Side-chain substitutions at an antibody interface with NAD(P)H-quinone oxidoreductase subunit I

The surface that this antibody Fv covers on its target, NAD(P)H-quinone oxidoreductase subunit I, is formed by short helical segments and the loops beside them. It is largely nonpolar, presenting leucine, valine, proline and cysteine, interspersed with threonine and aspartate.

Target sequence: MSRIEVREDRCKGCLLCTTVCPVDIIVQSDRFNVSGYKVAEVPEADKDKCTGCASCAQICPDVAIKVYRTPKKKEGK

Starting Fv: VH: QVQLVQSGAEVKKPGASVKVSCKAFGYTSTYSNMHWVRQAPGQGLEWVGWIYSYVDYTRYAQKFQGRVTMTRDTSISTAYMELSRLRSDDTAVYYCARNHQNLRKRGIAYWGQGTMVTVSS VL: DIQMTQSPSSVSASVGDRVTIACQASQSVYTKLNWYQQRPGKAPQLLIYKASNLQSGVPSRFSGSGSGTDFTLTINSLQPEDFATYYCQQDGWIPPTFGGGTKLEIK

Computed backbone of the complex, before any changes:
């Protein structure tokens, strides 16, 4: 299962990542990190929808997003 | 309530540059893109690029890379698109447009009136 | 880049008719498909976002459906003001790309 992890101590809440998510699962959180920013997050209800595309990580100016991609295993057919 | 007002029509010679402005009224979101979309006479819509409002980030369609620059001046709520080394096939109406400010919607909800740029020798 | 193919390229219909316009993406765009109306001489206007969601102020006779690669715009009970060109556009992948358009003529 593909997922992302937001490094909350790096995130400055710009929300640029929301503009590129193809499944629209990244939102602004209701909490502040230690620096006072409302960080990006994926709600628990939506975590299984991540495609692993990494667009959010690639666009993040603060290098705050780590992508975990689970390889798809499909027998030949 | 949201209104985008663009600068007036331009006539240019090949090789020149054009800079189109787009002033925004009545929008409150800081988390949106300003898109630029063009339409040649009798043709469909073509995405040129975008500039993000909250931080400096631009993205351009490959065919315009190296010829287009998108900027903004937040103090006067104005975005700009500059296209250089103009050719006759750059003749088009250029629209500024922005997304719906709801992060879950993202359709291009607000459009300027368009700016006709004519490139002829 | 994602190619968006619209069909038909043009259609003639009468007031009161039901019209269906198709849009096909060259690969999955999930539900990130928008529809726009463009009247002659005017800027495009958003009708449908995210495949099936009606933009505020758009009459309920417009509806959208589909996901993945195949999408449909439907206009029920066509009105004279619906004479326009309709564009689909994907925003699931950068760059956003538009279909070639469908011109709707009212008989």
């Amino acid at each position: 299962m593909s997922r992302i992890e937001v490094r909350e101590d790096r995130c400055k809440g710009c929300l640029l990542c929301t503009t590129v998510c193809p499944v629209d699962i990244i939102v602004q959180s209701d909490r502040f990190n230690v620096s006072g920013y409302k960080v990006a997050e994926v709600p628990e209800a939506d975590k299984d929808k991540c495609t692993g595309c990494a667009s959010c990580a690639q666009i993040c100016p603060d290098v705050a997003i780590k992508v975990y991609r689970t390889p798809k295993k499909k027998e030949g057919k | 309530q949201v209104q985008l007002v663009q600068s007036g029509a331009e006539v240019k010679k090949p090789g020149a540059s054009v800079k189109v402005s787009c002033k925004a009224f009545g929008y409150t979101s800081t988390y949106s893109n300003m898109h630029w979309v063009r339409q040649a006479p009798g043709q469909g819509l073509e995405w040129v690029g975008w500039i993000y409002s909250y931080v400096d980030y631009t993205r351009y369609a490959q065919k315009f890379q190296g010829r287009v620059t998108m900027t903004r001046d937040t103090s006067i709520s104005t975005a700009y698109m500059e296209l250089s080394r103009l050719r006759s096939d750059d003749t088009a109406v250029y629209y500024c447009a922005r997304n719906h400010q709801n992060l879950r919607k993202r359709g291009i909800a607000y459009w300027g009136q368009g700016t006709m740029v004519t490139v002829s020798s | 880049d994602i190619q968006m193919t619209q069909s038909p390229s043009s259609v003639s219909a009468s007031v009161g008719d039901r019209v269906t316009i198709a849009c096909q993406a060259s690969q999955s765009v999930y539900t990130k498909l928008n529809w726009y109306q463009q009247r002659p001489g005017k800027a495009p206007q958003l009708l449908i976002y995210k495949a099936s969601n009606l933009q505020s102020g758009v009459p309920s006779r417009f509806s959208g459906s589909g996901s993945g690669t195949d999408f449909t715009l439907t206009i029920n009970s066509l009105q004279p003001e619906d004479f326009a060109t309709y564009y689909c556009q994907q925003d699931g992948w950068i760059p956003p790309t538009f279909g070639g358009g469908t011109k709707l003529e009212i008989k």

HC and LC mark the antibody's heavy and light chains, and residues without a prefix belong to the target. Numbering is sequential along each chain. All structures and outcomes here are computed, with no binding measurement behind them.

In the starting model, HC Tyr31, HC Trp50, HC Tyr52, HC Tyr54 and HC Tyr57 together cover Cys14, Leu15, Leu16, Thr19 and Ile59. CDR-H3 reaches Thr19, Asp24 and Asp46, while the light chain lies over Val20, Pro22 to Asp24, Thr51 and Cys53. Each candidate is made from, and compared with, the baseline, meaning the best design so far.

(1) With tryptophan in place of both LC Tyr30 and LC Lys32, predicted binding is far weaker than the baseline's. In CDR-L1, the tyrosine rests against Pro22, Val23 and Thr51, and the lysine touches Pro22 and forms a salt bridge with Asp24. Tryptophan cannot supply that charge, but the candidate yields no reliable bound structure, so the cause remains uncertain. The starting design stays.

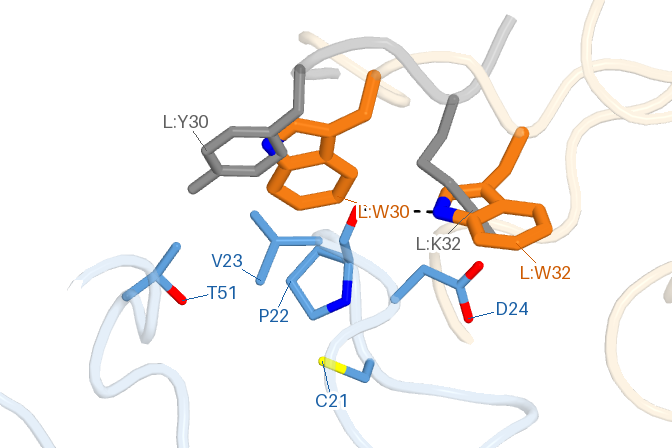
Tryptophan in place of LC Tyr30 and LC Lys32, with old side chains gray, new ones orange, and target residues, including Pro22, Asp24 and Thr51, blue. Throughout, dashed lines are the polar contacts of just the one model drawn; only those that persist from model to model count as bonds in the text.

(2) Tyrosine in place of HC Arg104, with glycine in place of HC Arg106, is predicted to be severely detrimental. The first of these CDR-H3 arginines hydrogen-bonds to the Asp24 backbone and pairs with Asp46, while the second lies against Thr19. The altered antibody cannot be placed on the target with confidence, and neither substitution can be blamed alone. Both are dropped.

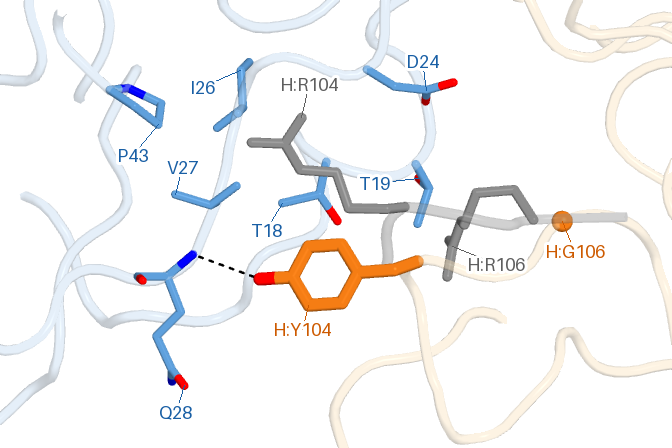
Tyrosine in place of HC Arg104 and glycine in place of HC Arg106, shown with Thr19, Asp24 and Val27.

(3) The variant with arginine in place of LC Lys32 is expected to bind better. Like lysine, arginine touches Pro22 and forms a salt bridge with Asp24. No new partner appears, so the gain may come from the broad guanidinium group, which can engage a carboxylate with more favorable geometry. This candidate becomes the baseline.

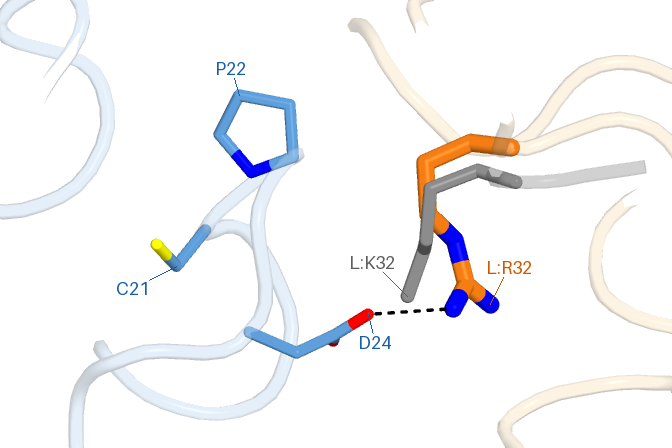
Arginine in place of LC Lys32, beside Cys21, Pro22 and Asp24.

(4) Carrying tryptophan in place of HC Tyr52 and isoleucine in place of HC Leu103, the antibody is predicted to attach less firmly. The CDR-H2 tyrosine contacts Leu16 and hydrogen-bonds to the backbone of Cys14 and Leu16. Tryptophan spreads over Cys14, Leu15, Leu16 and Thr19 but keeps only the Cys14 bond. Isoleucine settles against Thr18, which leucine only grazes, and HC Arg106 gains a bond to that residue's backbone. The added contacts evidently do not compensate, perhaps for the lost hydrogen bond, and the pair is discarded.

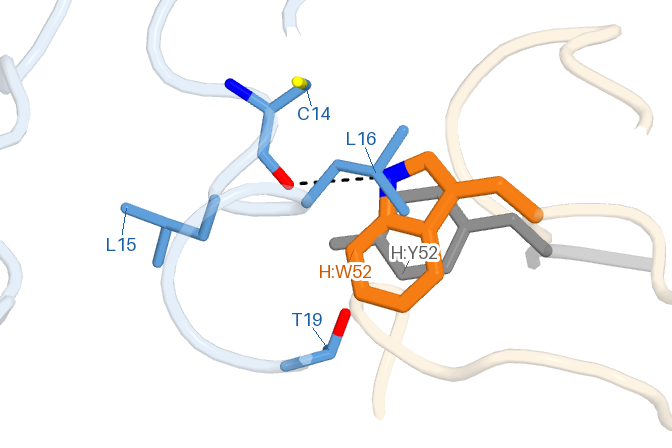
Tryptophan in place of HC Tyr52, with Cys14, Leu15, Leu16 and Thr19.

(5) Against the baseline, leucine in place of HC Asn33 with alanine in place of LC Gly92 gives far stronger predicted binding. The original residues scarcely reach the target, whereas leucine now meets Thr19 and alanine meets Pro22. HC Trp50 also gains contact with Leu16 and Ile59, and LC Trp93 with Pro22. Modest nonpolar additions plausibly fill gaps and seat the nearby rings, although their separate contributions are unknown. Both enter the baseline.

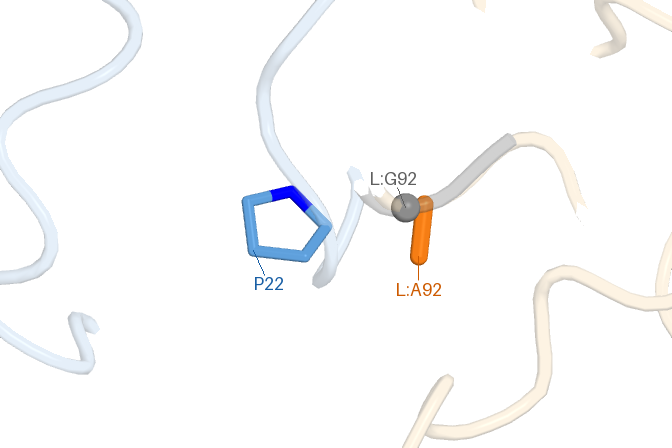
Alanine in place of LC Gly92, next to Pro22.

(6) Applied to this baseline, alanine in place of HC Tyr57 and arginine in place of LC Tyr30 are predicted to be highly detrimental. The heavy-chain tyrosine covers Leu16 and Ile59, and the light-chain one covers Pro22, Val23 and Thr51. Losing aromatic cover on two patches is a plausible cause, but no dependable model of the complex emerges to confirm it. Neither is kept.

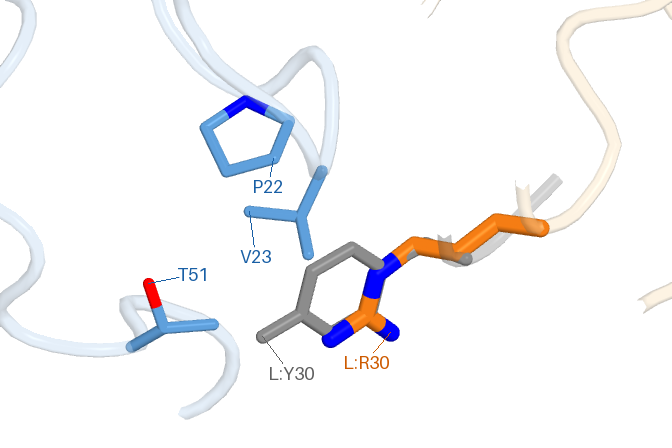
Arginine in place of LC Tyr30, with Pro22, Val23 and Thr51.

(7) The variant with arginine in place of HC Tyr31 is expected to bind about equally well. This CDR-H1 tyrosine lies on Cys14 and Leu15. Arginine retains the Leu15 contact and hydrogen-bonds to the backbone of Gly13 and Cys14, apparently an even exchange of packing for polar bonds. The baseline is unchanged.

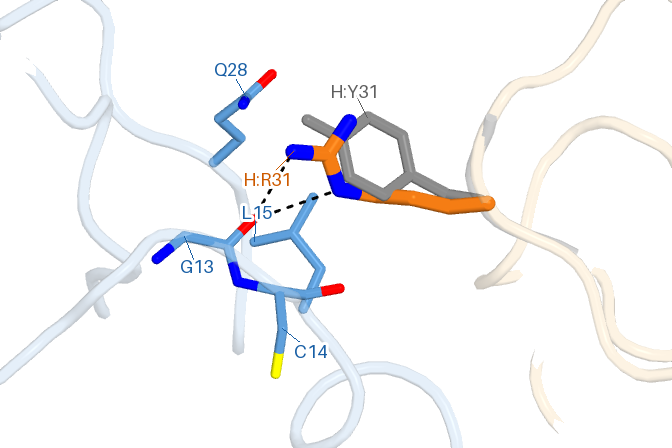
Arginine in place of HC Tyr31, near Gly13, Cys14 and Leu15.

(8) With tryptophan in place of HC Tyr31 and asparagine in place of HC Leu103, the antibody is modelled to attach with similar firmness. Tryptophan keeps Leu15 but gives up Cys14. Where leucine touches Leu15 and Thr19, asparagine touches Thr18 and Thr19 and hydrogen-bonds to Thr18. HC Tyr52 picks up Leu15 and Thr19, and HC Val55 reaches Cys14, so coverage seems mostly to be redistributed. Neither substitution is carried forward.

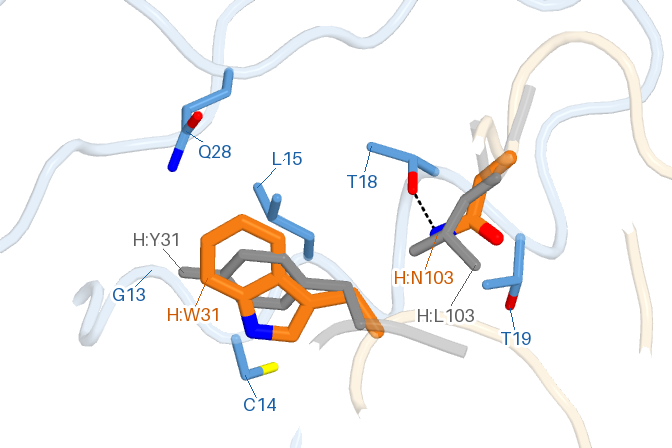
Tryptophan in place of HC Tyr31 and asparagine in place of HC Leu103, with Cys14, Leu15, Thr18 and Thr19.

(9) Asparagine in place of HC Tyr31 makes computed binding weaker than the baseline's. Packing against Cys14 and Leu15 gives way to a glancing approach to Gly13 and Cys14, although HC Arg104 gains contact with Asp24. Tyrosine, arginine and tryptophan all reach Leu15, which suggests that this position needs length more than a ring. Tyrosine stays.

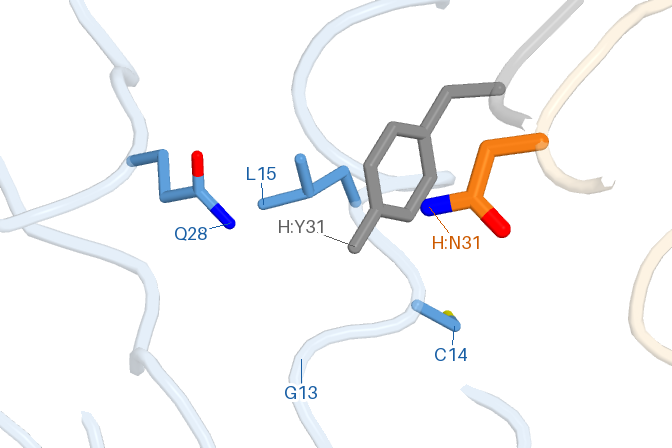
Asparagine in place of HC Tyr31, shown with Gly13, Cys14 and Leu15.

(10) Histidine in place of HC Arg104, together with asparagine in place of LC Lys50, is predicted to be detrimental. Arginine bonds to the Asp24 backbone and touches Val27; histidine also bonds to Asp24 and contacts Thr18 and Val27. The lysine's marginal contact with Asp24 disappears, and LC Arg32 no longer packs against that residue. Reduced positive charge around the aspartate may explain the result. The pair is set aside.

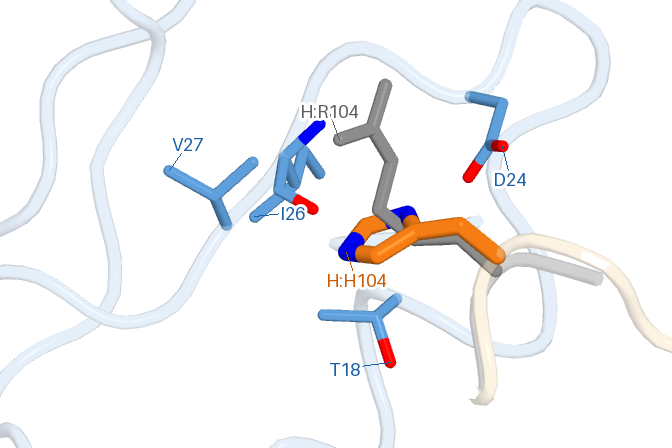
Histidine in place of HC Arg104, with Thr18, Asp24 and Val27.

(11) The variant with isoleucine in place of HC Tyr52 is expected to bind far worse. Isoleucine touches Leu16 and Ile59 but loses the tyrosine's packing and backbone hydrogen bond at Cys14. The antibody shifts: HC Leu33 leaves Thr19, and HC Trp50 and HC Tyr57 leave Leu16, while HC Tyr57 reaches Pro61 and LC Arg32 bonds to the backbone of Thr19 and Cys21. The tyrosine, which is retained, thus appears to set the antibody's position.

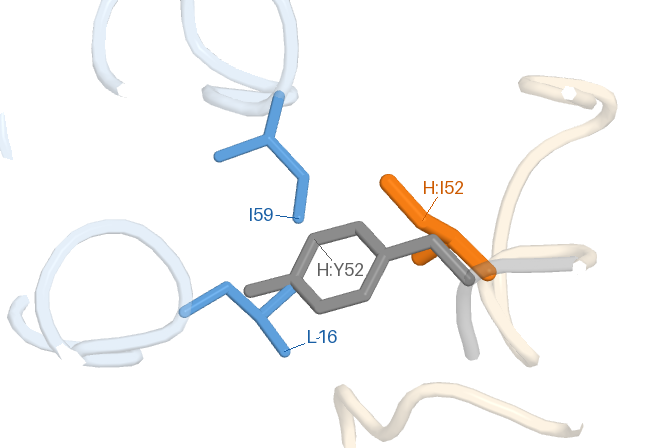
Isoleucine in place of HC Tyr52, near Leu16 and Ile59, with the old binder laid onto the new pose.

(12) Carrying asparagine in place of LC Arg32, the antibody is predicted to attach much less firmly. A hydrogen bond to the Val20 backbone replaces the Asp24 salt bridge and Pro22 contact. The heavy chain gains contacts at Lys12, Gly13 and Pro61 but loses some at Leu16, Thr19 and Ile59. A short, neutral amide seems a poor match for a site that both lysine and arginine can bridge. Arginine remains.

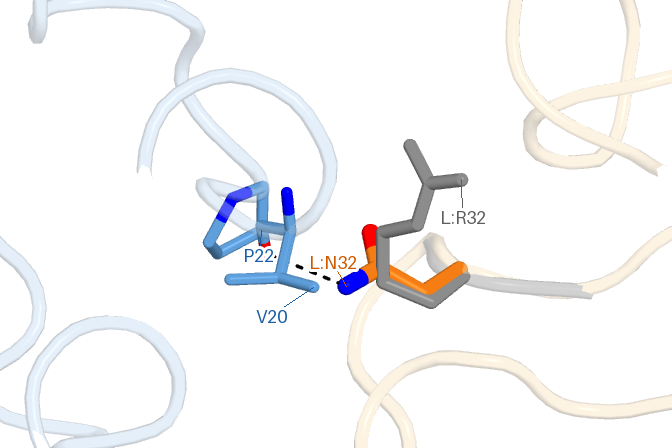
Asparagine in place of LC Arg32, near Val20 and Pro22, with the old binder superimposed on the new pose.

(13) Serine in place of HC Arg104 is roughly equivalent to the baseline in predicted binding. It only brushes Asp24, giving up the backbone hydrogen bond and the Val27 contact. Those interactions apparently contribute little. The losses in candidates 2 and 10 may therefore stem from the accompanying substitutions, or from introducing a ring here. The baseline stands.

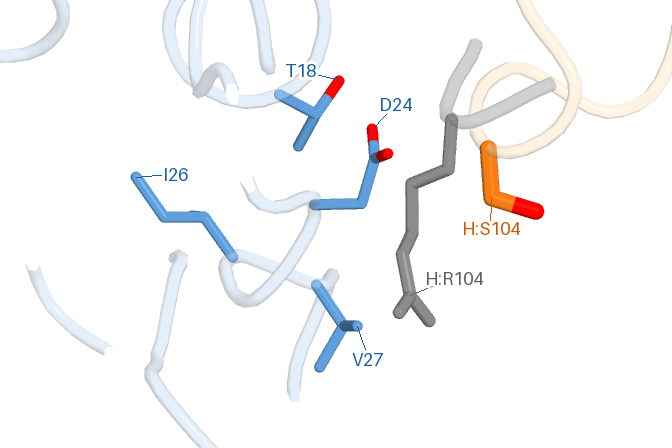
Serine in place of HC Arg104, shown with Thr18, Asp24 and Val27.

(14) Valine in place of LC Ala92 is predicted to be strongly detrimental. Both residues touch Pro22, but with valine, LC Tyr30 loses its packing against Val23, LC Arg32 against Asp24, and LC Trp93 against Pro22. HC Tyr57 gains Pro61, and LC Arg32 bonds to the Cys21 backbone. The branched side chain probably overfills a small space and displaces its neighbors, so alanine is kept.

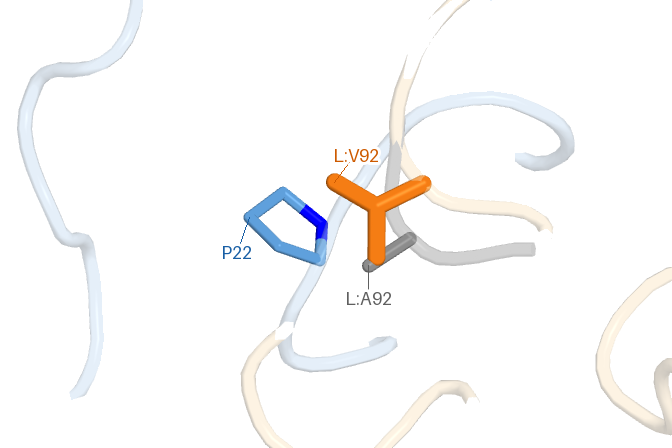
Valine in place of LC Ala92, next to Pro22.

(15) The variant with leucine in place of HC Tyr52 and tyrosine in place of LC Lys50 is expected to bind far worse. It removes the ring that engages Cys14 and Leu16, along with a charge at the fringe of Asp24. No trustworthy complex is obtained, so the new contacts are unknown. The result echoes candidate 11 without isolating either substitution, and neither is adopted.

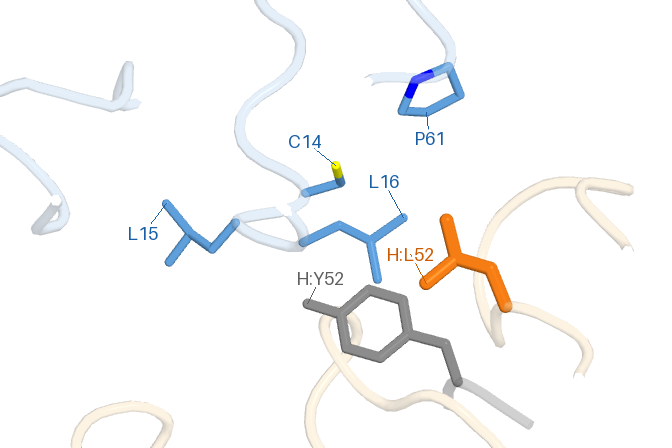
Leucine in place of HC Tyr52, with Cys14, Leu15, Leu16 and Pro61.

The best design is candidate 5, which carries arginine in place of LC Lys32, leucine in place of HC Asn33 and alanine in place of LC Gly92. It is predicted to bind far better than the starting Fv, and its interface is modelled with moderate confidence.

Final Fv: VH: QVQLVQSGAEVKKPGASVKVSCKAFGYTSTYSLMHWVRQAPGQGLEWVGWIYSYVDYTRYAQKFQGRVTMTRDTSISTAYMELSRLRSDDTAVYYCARNHQNLRKRGIAYWGQGTMVTVSS VL: DIQMTQSPSSVSASVGDRVTIACQASQSVYTRLNWYQQRPGKAPQLLIYKASNLQSGVPSRFSGSGSGTDFTLTINSLQPEDFATYYCQQDAWIPPTFGGGTKLEIK

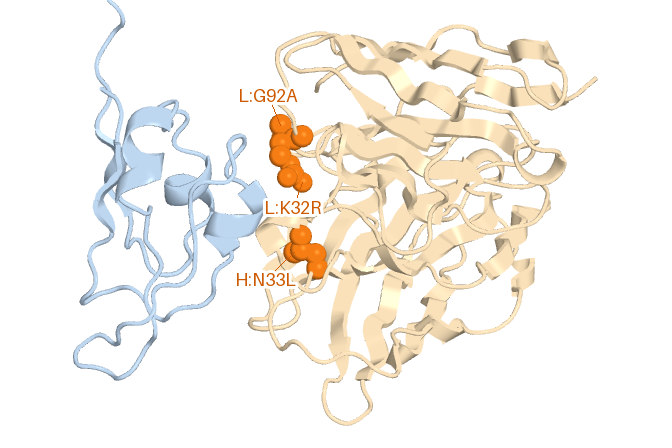
The final complex, with the target pale blue, the binder pale orange, and side chains that differ from the start as orange spheres.

For this target, the predictions favor close nonpolar packing around two polar anchors: tyrosine at HC 52, bonded to the Cys14 backbone, and arginine at LC 32, paired with Asp24. They favor leucine at HC 33 over Thr19 in combination with alanine at LC 92 against Pro22, and a side chain at HC 31 long enough to reach Leu15. HC Trp50 and LC Trp93 add aromatic cover but are untested. HC Tyr57, LC Tyr30 and HC Arg106, which also pairs with Asp24 in the final model, seem worth preserving, although the evidence comes only from paired substitutions. HC 104 tolerates serine. The predictions disfavor aliphatic residues at HC 52, a short neutral residue at LC 32 and branched bulk at LC 92, and they do not reward added contacts for their own sake.